A protein surface that sets greasy side chains beside charged ones asks two things of a binder: it must cover the nonpolar groups, and it must compensate any polar group that it strips of water. The YHS domain-containing protein from Betaproteobacteria presents such a surface. Its helical residues Trp, Leu and Phe lie near a lysine, while a neighboring strand offers basic side chains and backbone hydrogen-bonding groups.

The target sequence is: MTEKVKDVVCGMEVDAASFAHDYAGSRYAFCSAQCRDRFLSHPHLFIGLHGRPAPKQEGRSVLKQRSFELNAPLAPEQAHTVIEHVKTLMGIEAVEAEEARVRITYDLLQVSAEDIESALVAAGAKLGVGWATALKRGFVHFTEECEVGNLEVGPRFGSQRSPGGASCHGKH

The starting design, a helical minibinder of 84 residues, is: SREKILEELRKRVKPKADKLVAEYKKIEKLSDLDVERYFDEFLKIVEDEVRKLGLSEEEVSEYTTEVALWFIAQGYLSFLFFNQ

A model of the two together, with the target as the first chain:
């Protein structure tokens, strides 16, 4: 297959067979498993819904800056490997490692804190242990899923909620 | 007894935790750093009350954990979602 199509998640031109998947009667192709999985979890961040353009189609980004605690400081060679691996993810804008902490700036439309944590582990890093660290990670995951879920449905069409706040519509 | 200590700690923490919640509810748009700061301030409130009991470091860790988890189950972290 030599036909090229646009990956709706990252915007790259890809082979039409690359990580291909059918959704809602259309065929989509992706540059990577990362983009495919992001699309399958939250398709309407990238394709329109009810006649509205998706957030990504409107040129939006949702930048997050977070610190990821590790169980121990990284050796210089290990830090290099971790930083280079995380930078291969779509949506990563900056990665800084210092001692037992990695500070990452990323676009939530393309990648989540949970995805970054998985990439850190895959690169050989070990996340900080203990209930407080685990709880903080879980809370971040929850709030990110709520935020992207709200972006998919659009605040205007969700105005039937309580006047003082938004409810979470993520994967619930 | 352990249960009586936990009940007393919850009573001491609650007004301070409620004040912290009220302060963060005033912020119109919470940043990622605001959320991290809230989490750290909340845990500090709990730990400070536990440390007043003059316990060992292991006991401080255990009581801080148990009291913090009780408040989290009551929604003392989840409310932050409404300000994002």

All structures and effects on binding described here are computed, not measured. Each variant is made from the current lead, initially the starting design, and replaces it only if predicted to bind better.

The first change is D32Q. Asp32, in binder helix 2, forms salt bridges with target Lys64 and Arg66 and a hydrogen bond to the backbone of target Gln65. In the presence of D32Q, predicted binding appears diminished. The variant cannot be placed reliably on the target, but a longer, neutral amide is plausibly a poor substitute for a short carboxylate beside two basic residues.

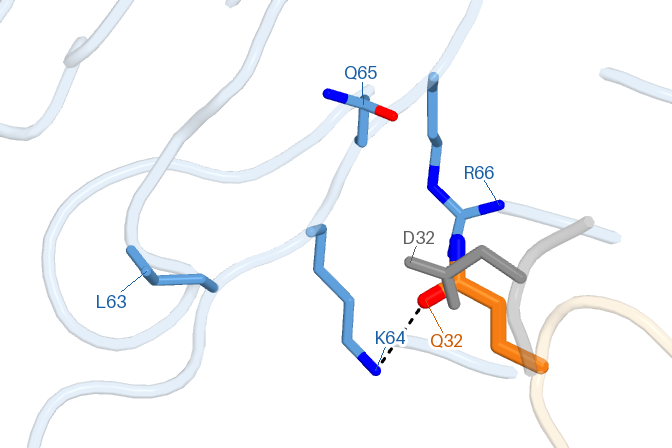
D32Q is shown with the old side chain in gray, the new one in orange, and target Leu63, Lys64, Gln65 and Arg66 in blue. The close-ups each come from a single predicted structure, whose polar contacts are dashed; the text counts only contacts that most of the models share.

E36L and F39D are made together in helix 2, where Glu36 rests against target Lys136 and Phe39 against target Leu135 and Lys136. With this pair, computed binding comes out far weaker than for the current lead. No dependable pose emerges. Burying an aspartate against nonpolar atoms is probably costly, although the loss cannot be assigned to either change.

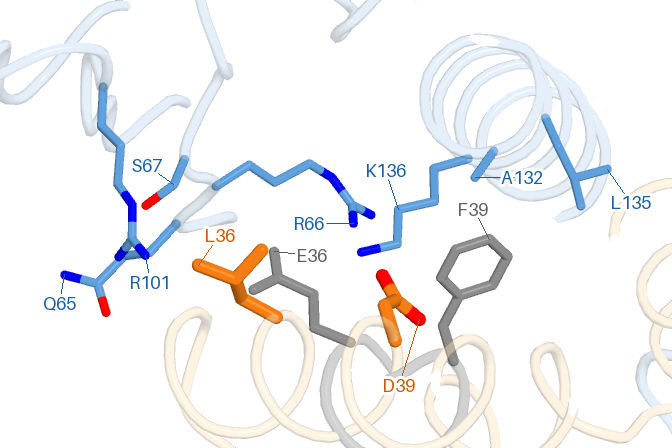
E36L and F39D are shown with nearby target residues, including Ser67, Leu135 and Lys136.

F39L replaces the same ring, which lies on target Leu135 and Lys136, with a branched aliphatic group. The prediction for F39L places it far above the current lead. Leu39 contacts target Lys136 and Phe139, and binder Leu43 also gains contact with Lys136. The smaller side chain may let the helix settle more closely while keeping the surface nonpolar. This variant becomes the current lead.

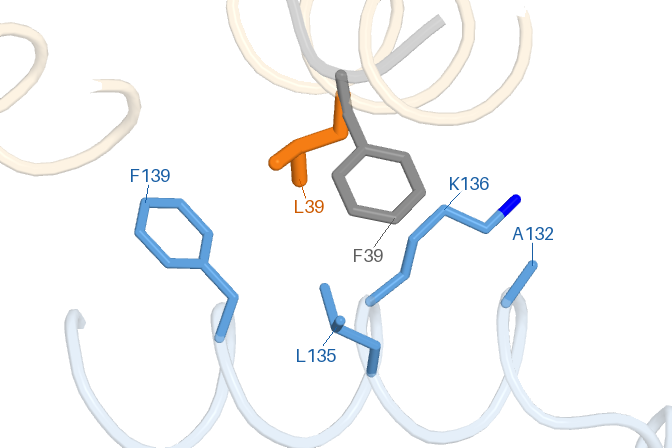
F39L is shown with target Ala132, Leu135, Lys136 and Phe139.

Q84E adds a charge to the binder's last residue, which only grazes target Lys171. Engineered into the current lead, Q84E is predicted to loosen binding. Glu84 makes no persistent contact with the target. An opposite charge nearby does not guarantee a salt bridge, perhaps because a chain end is mobile and well solvated.

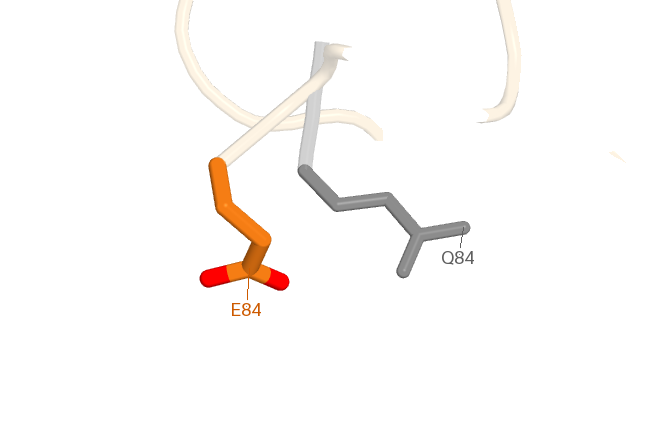
Q84E is shown with the old binder laid onto the new pose and no target residue near enough to draw.

The binder is next altered by N83Y, at a loop position with no lasting target contact. Its modelled grip is thereby loosened. Tyr83 also finds no partner, while binder Glu47 gains contact with target Trp131 and binder Thr65 loses it. These shifts do not clearly explain the result.

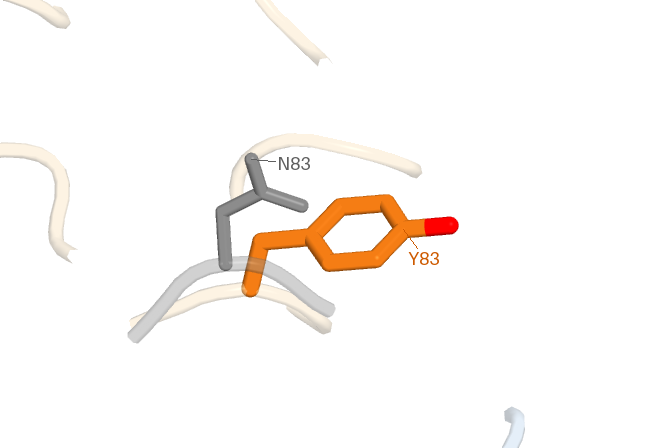
N83Y is shown with no target residue close enough to draw.

L33D puts an acid in helix 2, where Leu33 brushes target Gln65. In the presence of L33D, modelled binding appears reduced. Asp33 forms a salt bridge with target Arg103, and the pose shifts. Binder Glu36 and Asp40 gain contacts with target Lys136, but binder Leu43, Thr65 and Ile72 lose theirs with target Ala132, Trp131 and Leu135, respectively. The new ion pairing apparently fails to repay the lost packing.

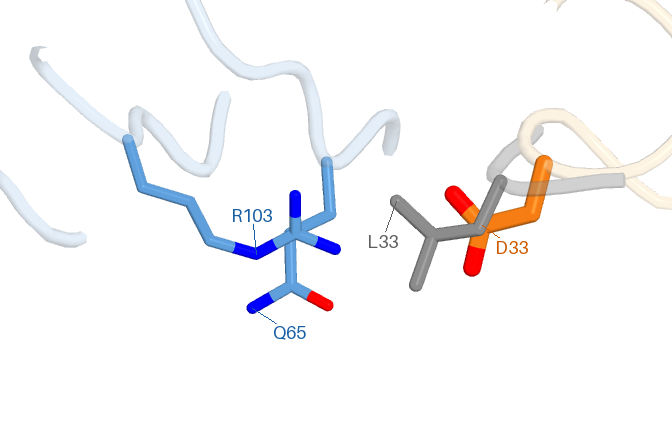
L33D is shown with target Gln65 and Arg103.

L43F and L77F enlarge two nonpolar residues. Leu43, in helix 2, touches target Ala132 and Lys136, and Leu77, in helix 4, touches target Phe139. With both changes, predicted binding comes out stronger than for the current lead. Phe43 keeps its neighbors and also reaches target Leu135, which binder Ile72 no longer contacts, while Phe77 stays against target Phe139. The rings probably fill the interface more fully, though this comparison cannot divide the credit. Both are carried forward.

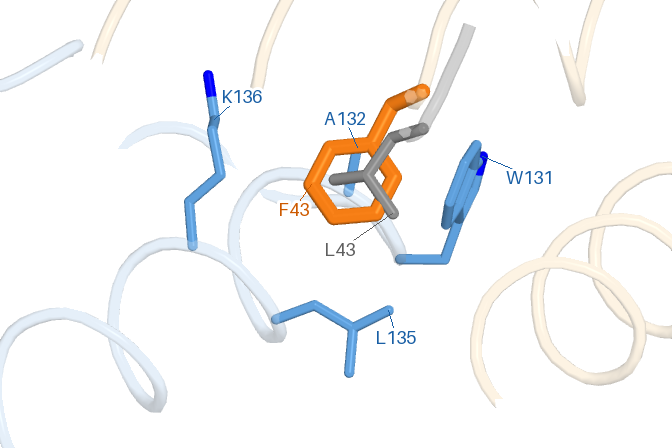
L43F is shown with target Trp131, Ala132, Leu135 and Lys136.

F77L restores leucine opposite target Phe139 while retaining binder Phe43. The calculation places F77L below the current lead. Leu77 still touches the same target residue, so the ring's advantage probably lies in broader or aromatic packing. This single reversal shows that Phe77 contributes to the prediction, but leaves the separate value of Phe43 open.

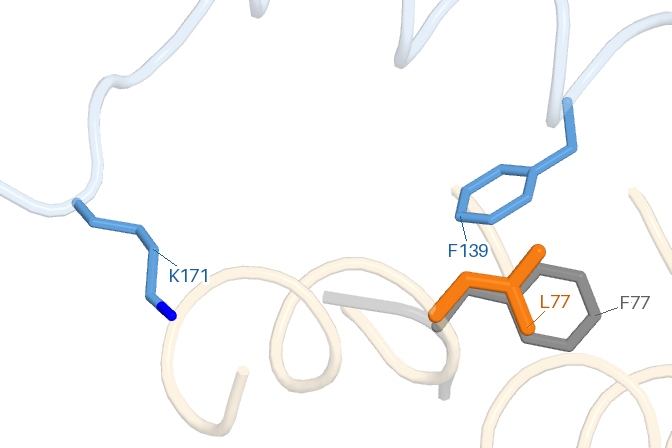
F77L is shown with target Phe139 and Lys171.

D32E lengthens Asp32, which in the current lead lies against target Lys64 and hydrogen bonds to the backbone of target Gln65. Built into this background, the change greatly loosens computed binding. Glu32 forms a salt bridge with target Lys64, but the backbone bond disappears, as do the hydrogen bonds and packing between binder Glu36 and target Ser67. One extra methylene seems enough to misalign helix 2 against the strand.

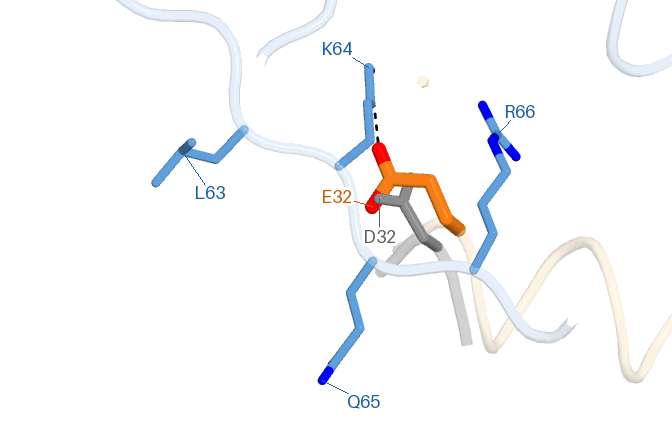
D32E is shown with target Leu63, Lys64, Gln65 and Arg66.

The binder is then altered by D32T, which offers target Lys64 and Gln65 a short, neutral side chain in place of the aspartate. Its predicted grip is much weakened. Thr32 keeps the backbone hydrogen bond and lies against target Lys64 and Arg66, so that bond alone is evidently insufficient. Together, the glutamine, glutamate and threonine variants suggest that this position needs both short reach and negative charge.

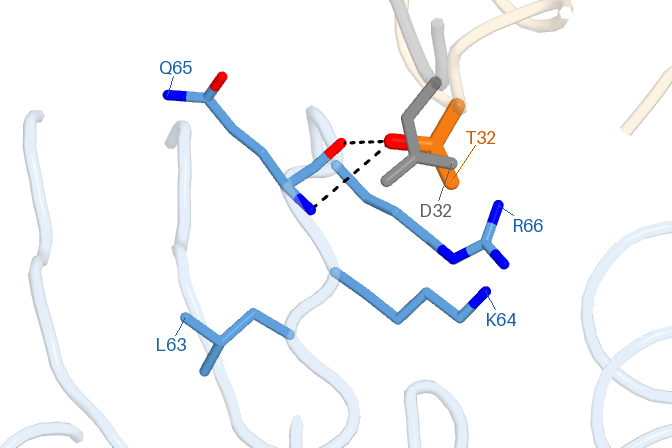
D32T is shown with target Leu63, Lys64, Gln65 and Arg66.

L39Y puts a phenol ring where Leu39 meets target Lys136 and Phe139. In the presence of L39Y, computed binding appears diminished. Tyr39 keeps both neighbors and binder Glu47 gains target Trp131, but binder Leu80 and Phe81 lose contact with target Phe139 and Phe142, respectively. A ring here may crowd helix 4 away from the target, which would agree with leucine's advantage over phenylalanine.

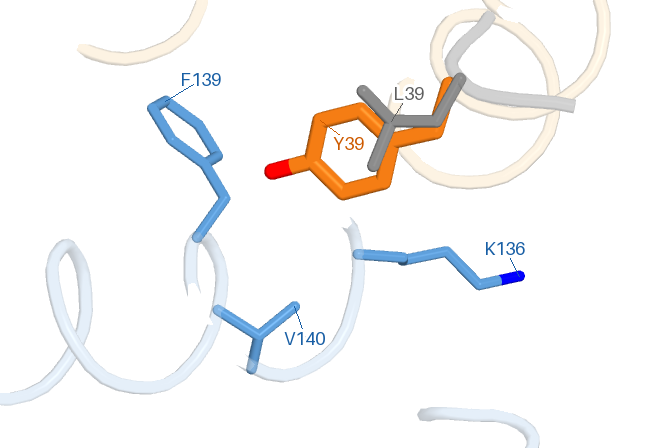
L39Y is shown with target Lys136, Phe139 and Val140.

F81L trims a helix 4 residue that covers target Phe139, Phe142 and Thr143. With F81L, predicted binding comes out about equal to that of the current lead. Leu81 retains these contacts and adds target Cys168, while binder Glu47 meets target Trp131. Nonpolar bulk seems to matter more here than aromaticity. The current lead keeps Phe81.

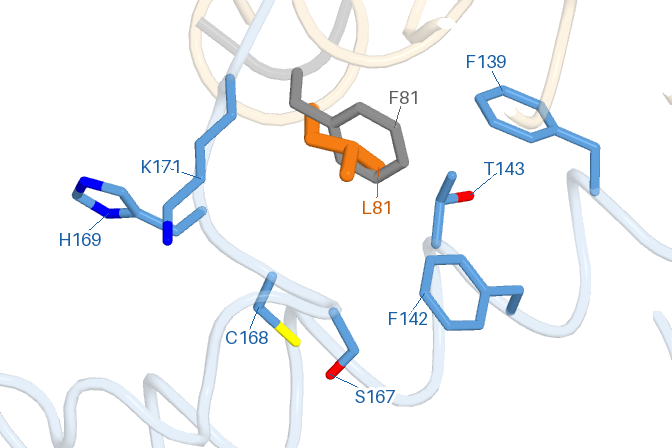
F81L is shown with nearby target residues, including Phe139, Phe142, Thr143 and Cys168.

D32E and E47V are combined in helix 2. Asp32 engages target Lys64 and Gln65, whereas Glu47 has no stable partner on the target. The prediction puts this pair far below the current lead. No reliable pose is available to interpret. D32E alone causes a large predicted loss, so the result says only that Val47 does not rescue it.

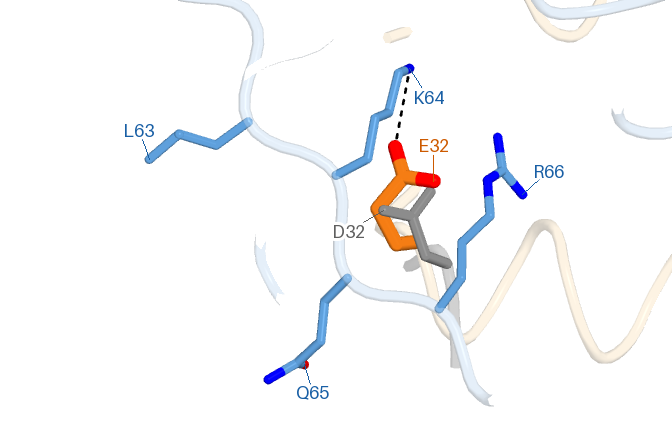
D32E in the double variant is shown with target Leu63, Lys64, Gln65 and Arg66.

L33D and E36N also lie in helix 2. Leu33 lightly touches target Gln65 and Arg103, and Glu36 hydrogen bonds to both the backbone and the side chain of target Ser67. Engineered into the current lead, the pair is expected to loosen binding greatly. Asp33 again pairs with target Arg103, but Asn36 only skims the strand and target Lys136. Asparagine may be too short to hold the serine, although L33D was unfavorable in an earlier background and may share the blame.

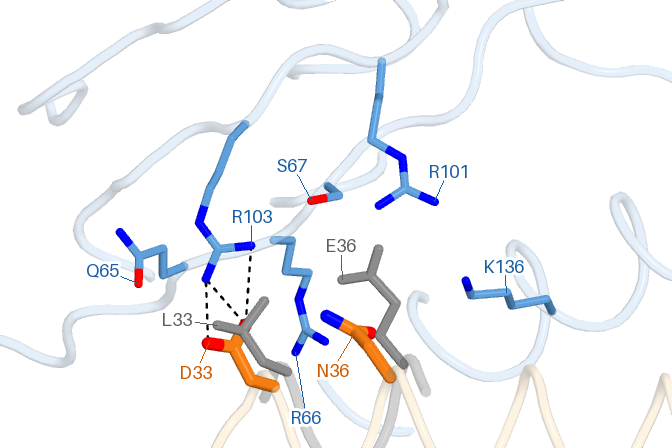
L33D and E36N are shown with nearby target residues, including Gln65, Ser67, Arg103 and Lys136.

The binder is altered by S78T, at a helix 4 position that makes no sustained target contact. Its modelled grip stays about as it was. Thr78 likewise remains unengaged, so the added methyl group presumably has little to act on. Ser78 is retained.

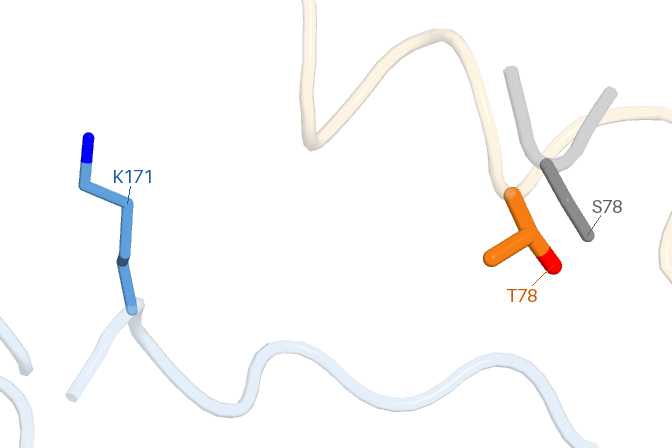
S78T is shown with target Lys171.

T64G removes the side chain of binder Thr64, a helix 3 residue without a consistent target contact. In the presence of T64G, predicted binding appears enhanced. Gly64 itself scarcely reaches target Trp131, but binder Val46, Glu47 and Ser61 now close against that indole. Glycine usually destabilizes a helix, yet here it may make room for the tryptophan to settle between helices 2 and 3. The change is kept.

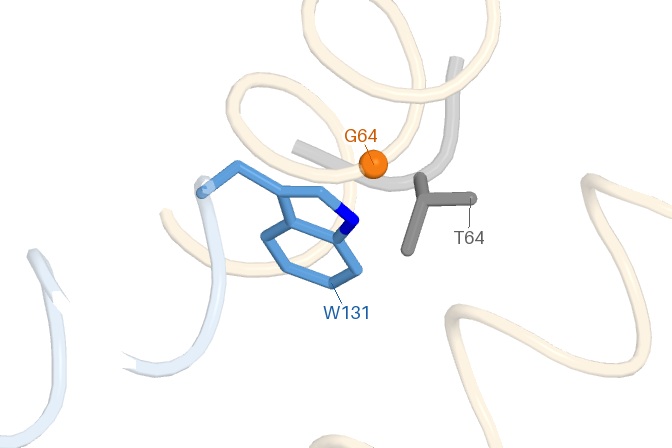
T64G is shown with target Trp131.

The best design of the series thus carries F39L, L43F, T64G and L77F. It is predicted to bind far better than the starting design, and its interface is modelled with confidence.

Its sequence is: SREKILEELRKRVKPKADKLVAEYKKIEKLSDLDVERYLDEFFKIVEDEVRKLGLSEEEVSEYGTEVALWFIAQGYFSFLFFNQ

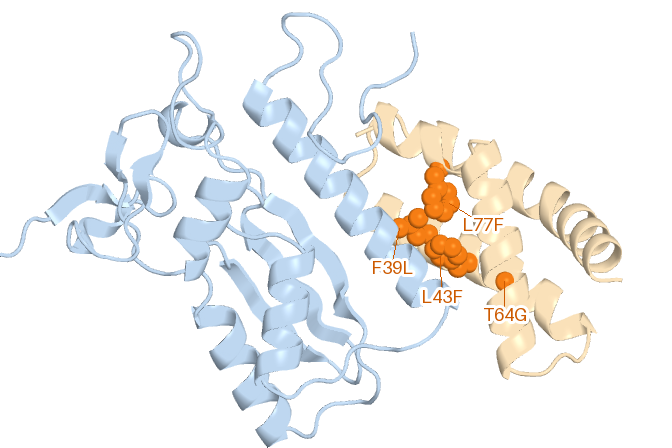
The final complex is shown with the target in pale blue, the binder in pale orange, and side chains that differ from the start as orange spheres.

The predictions favor a binder that meets the target's strand with precisely sized acids: Asp32 for target Lys64 and the Gln65 backbone, and probably Glu36 for target Ser67, although Glu36 was never changed alone. Against the target's helical surface they favor fitted nonpolar groups. Binder Leu39 and Phe77, joined by Leu80, surround target Phe139, and either phenylalanine or leucine serves at position 81. Binder Phe43 spans target Trp131 to Lys136, binder Asp40 pairs with that lysine, and glycine at binder position 64 appears to leave room for the tryptophan.

The same predictions argue against lengthening or neutralizing Asp32, placing a ring at position 39, and adding acids at positions 33 and 84 or tyrosine at 83. On this surface, they favor preserving close packing and strand hydrogen bonds over adding salt bridges at the edge.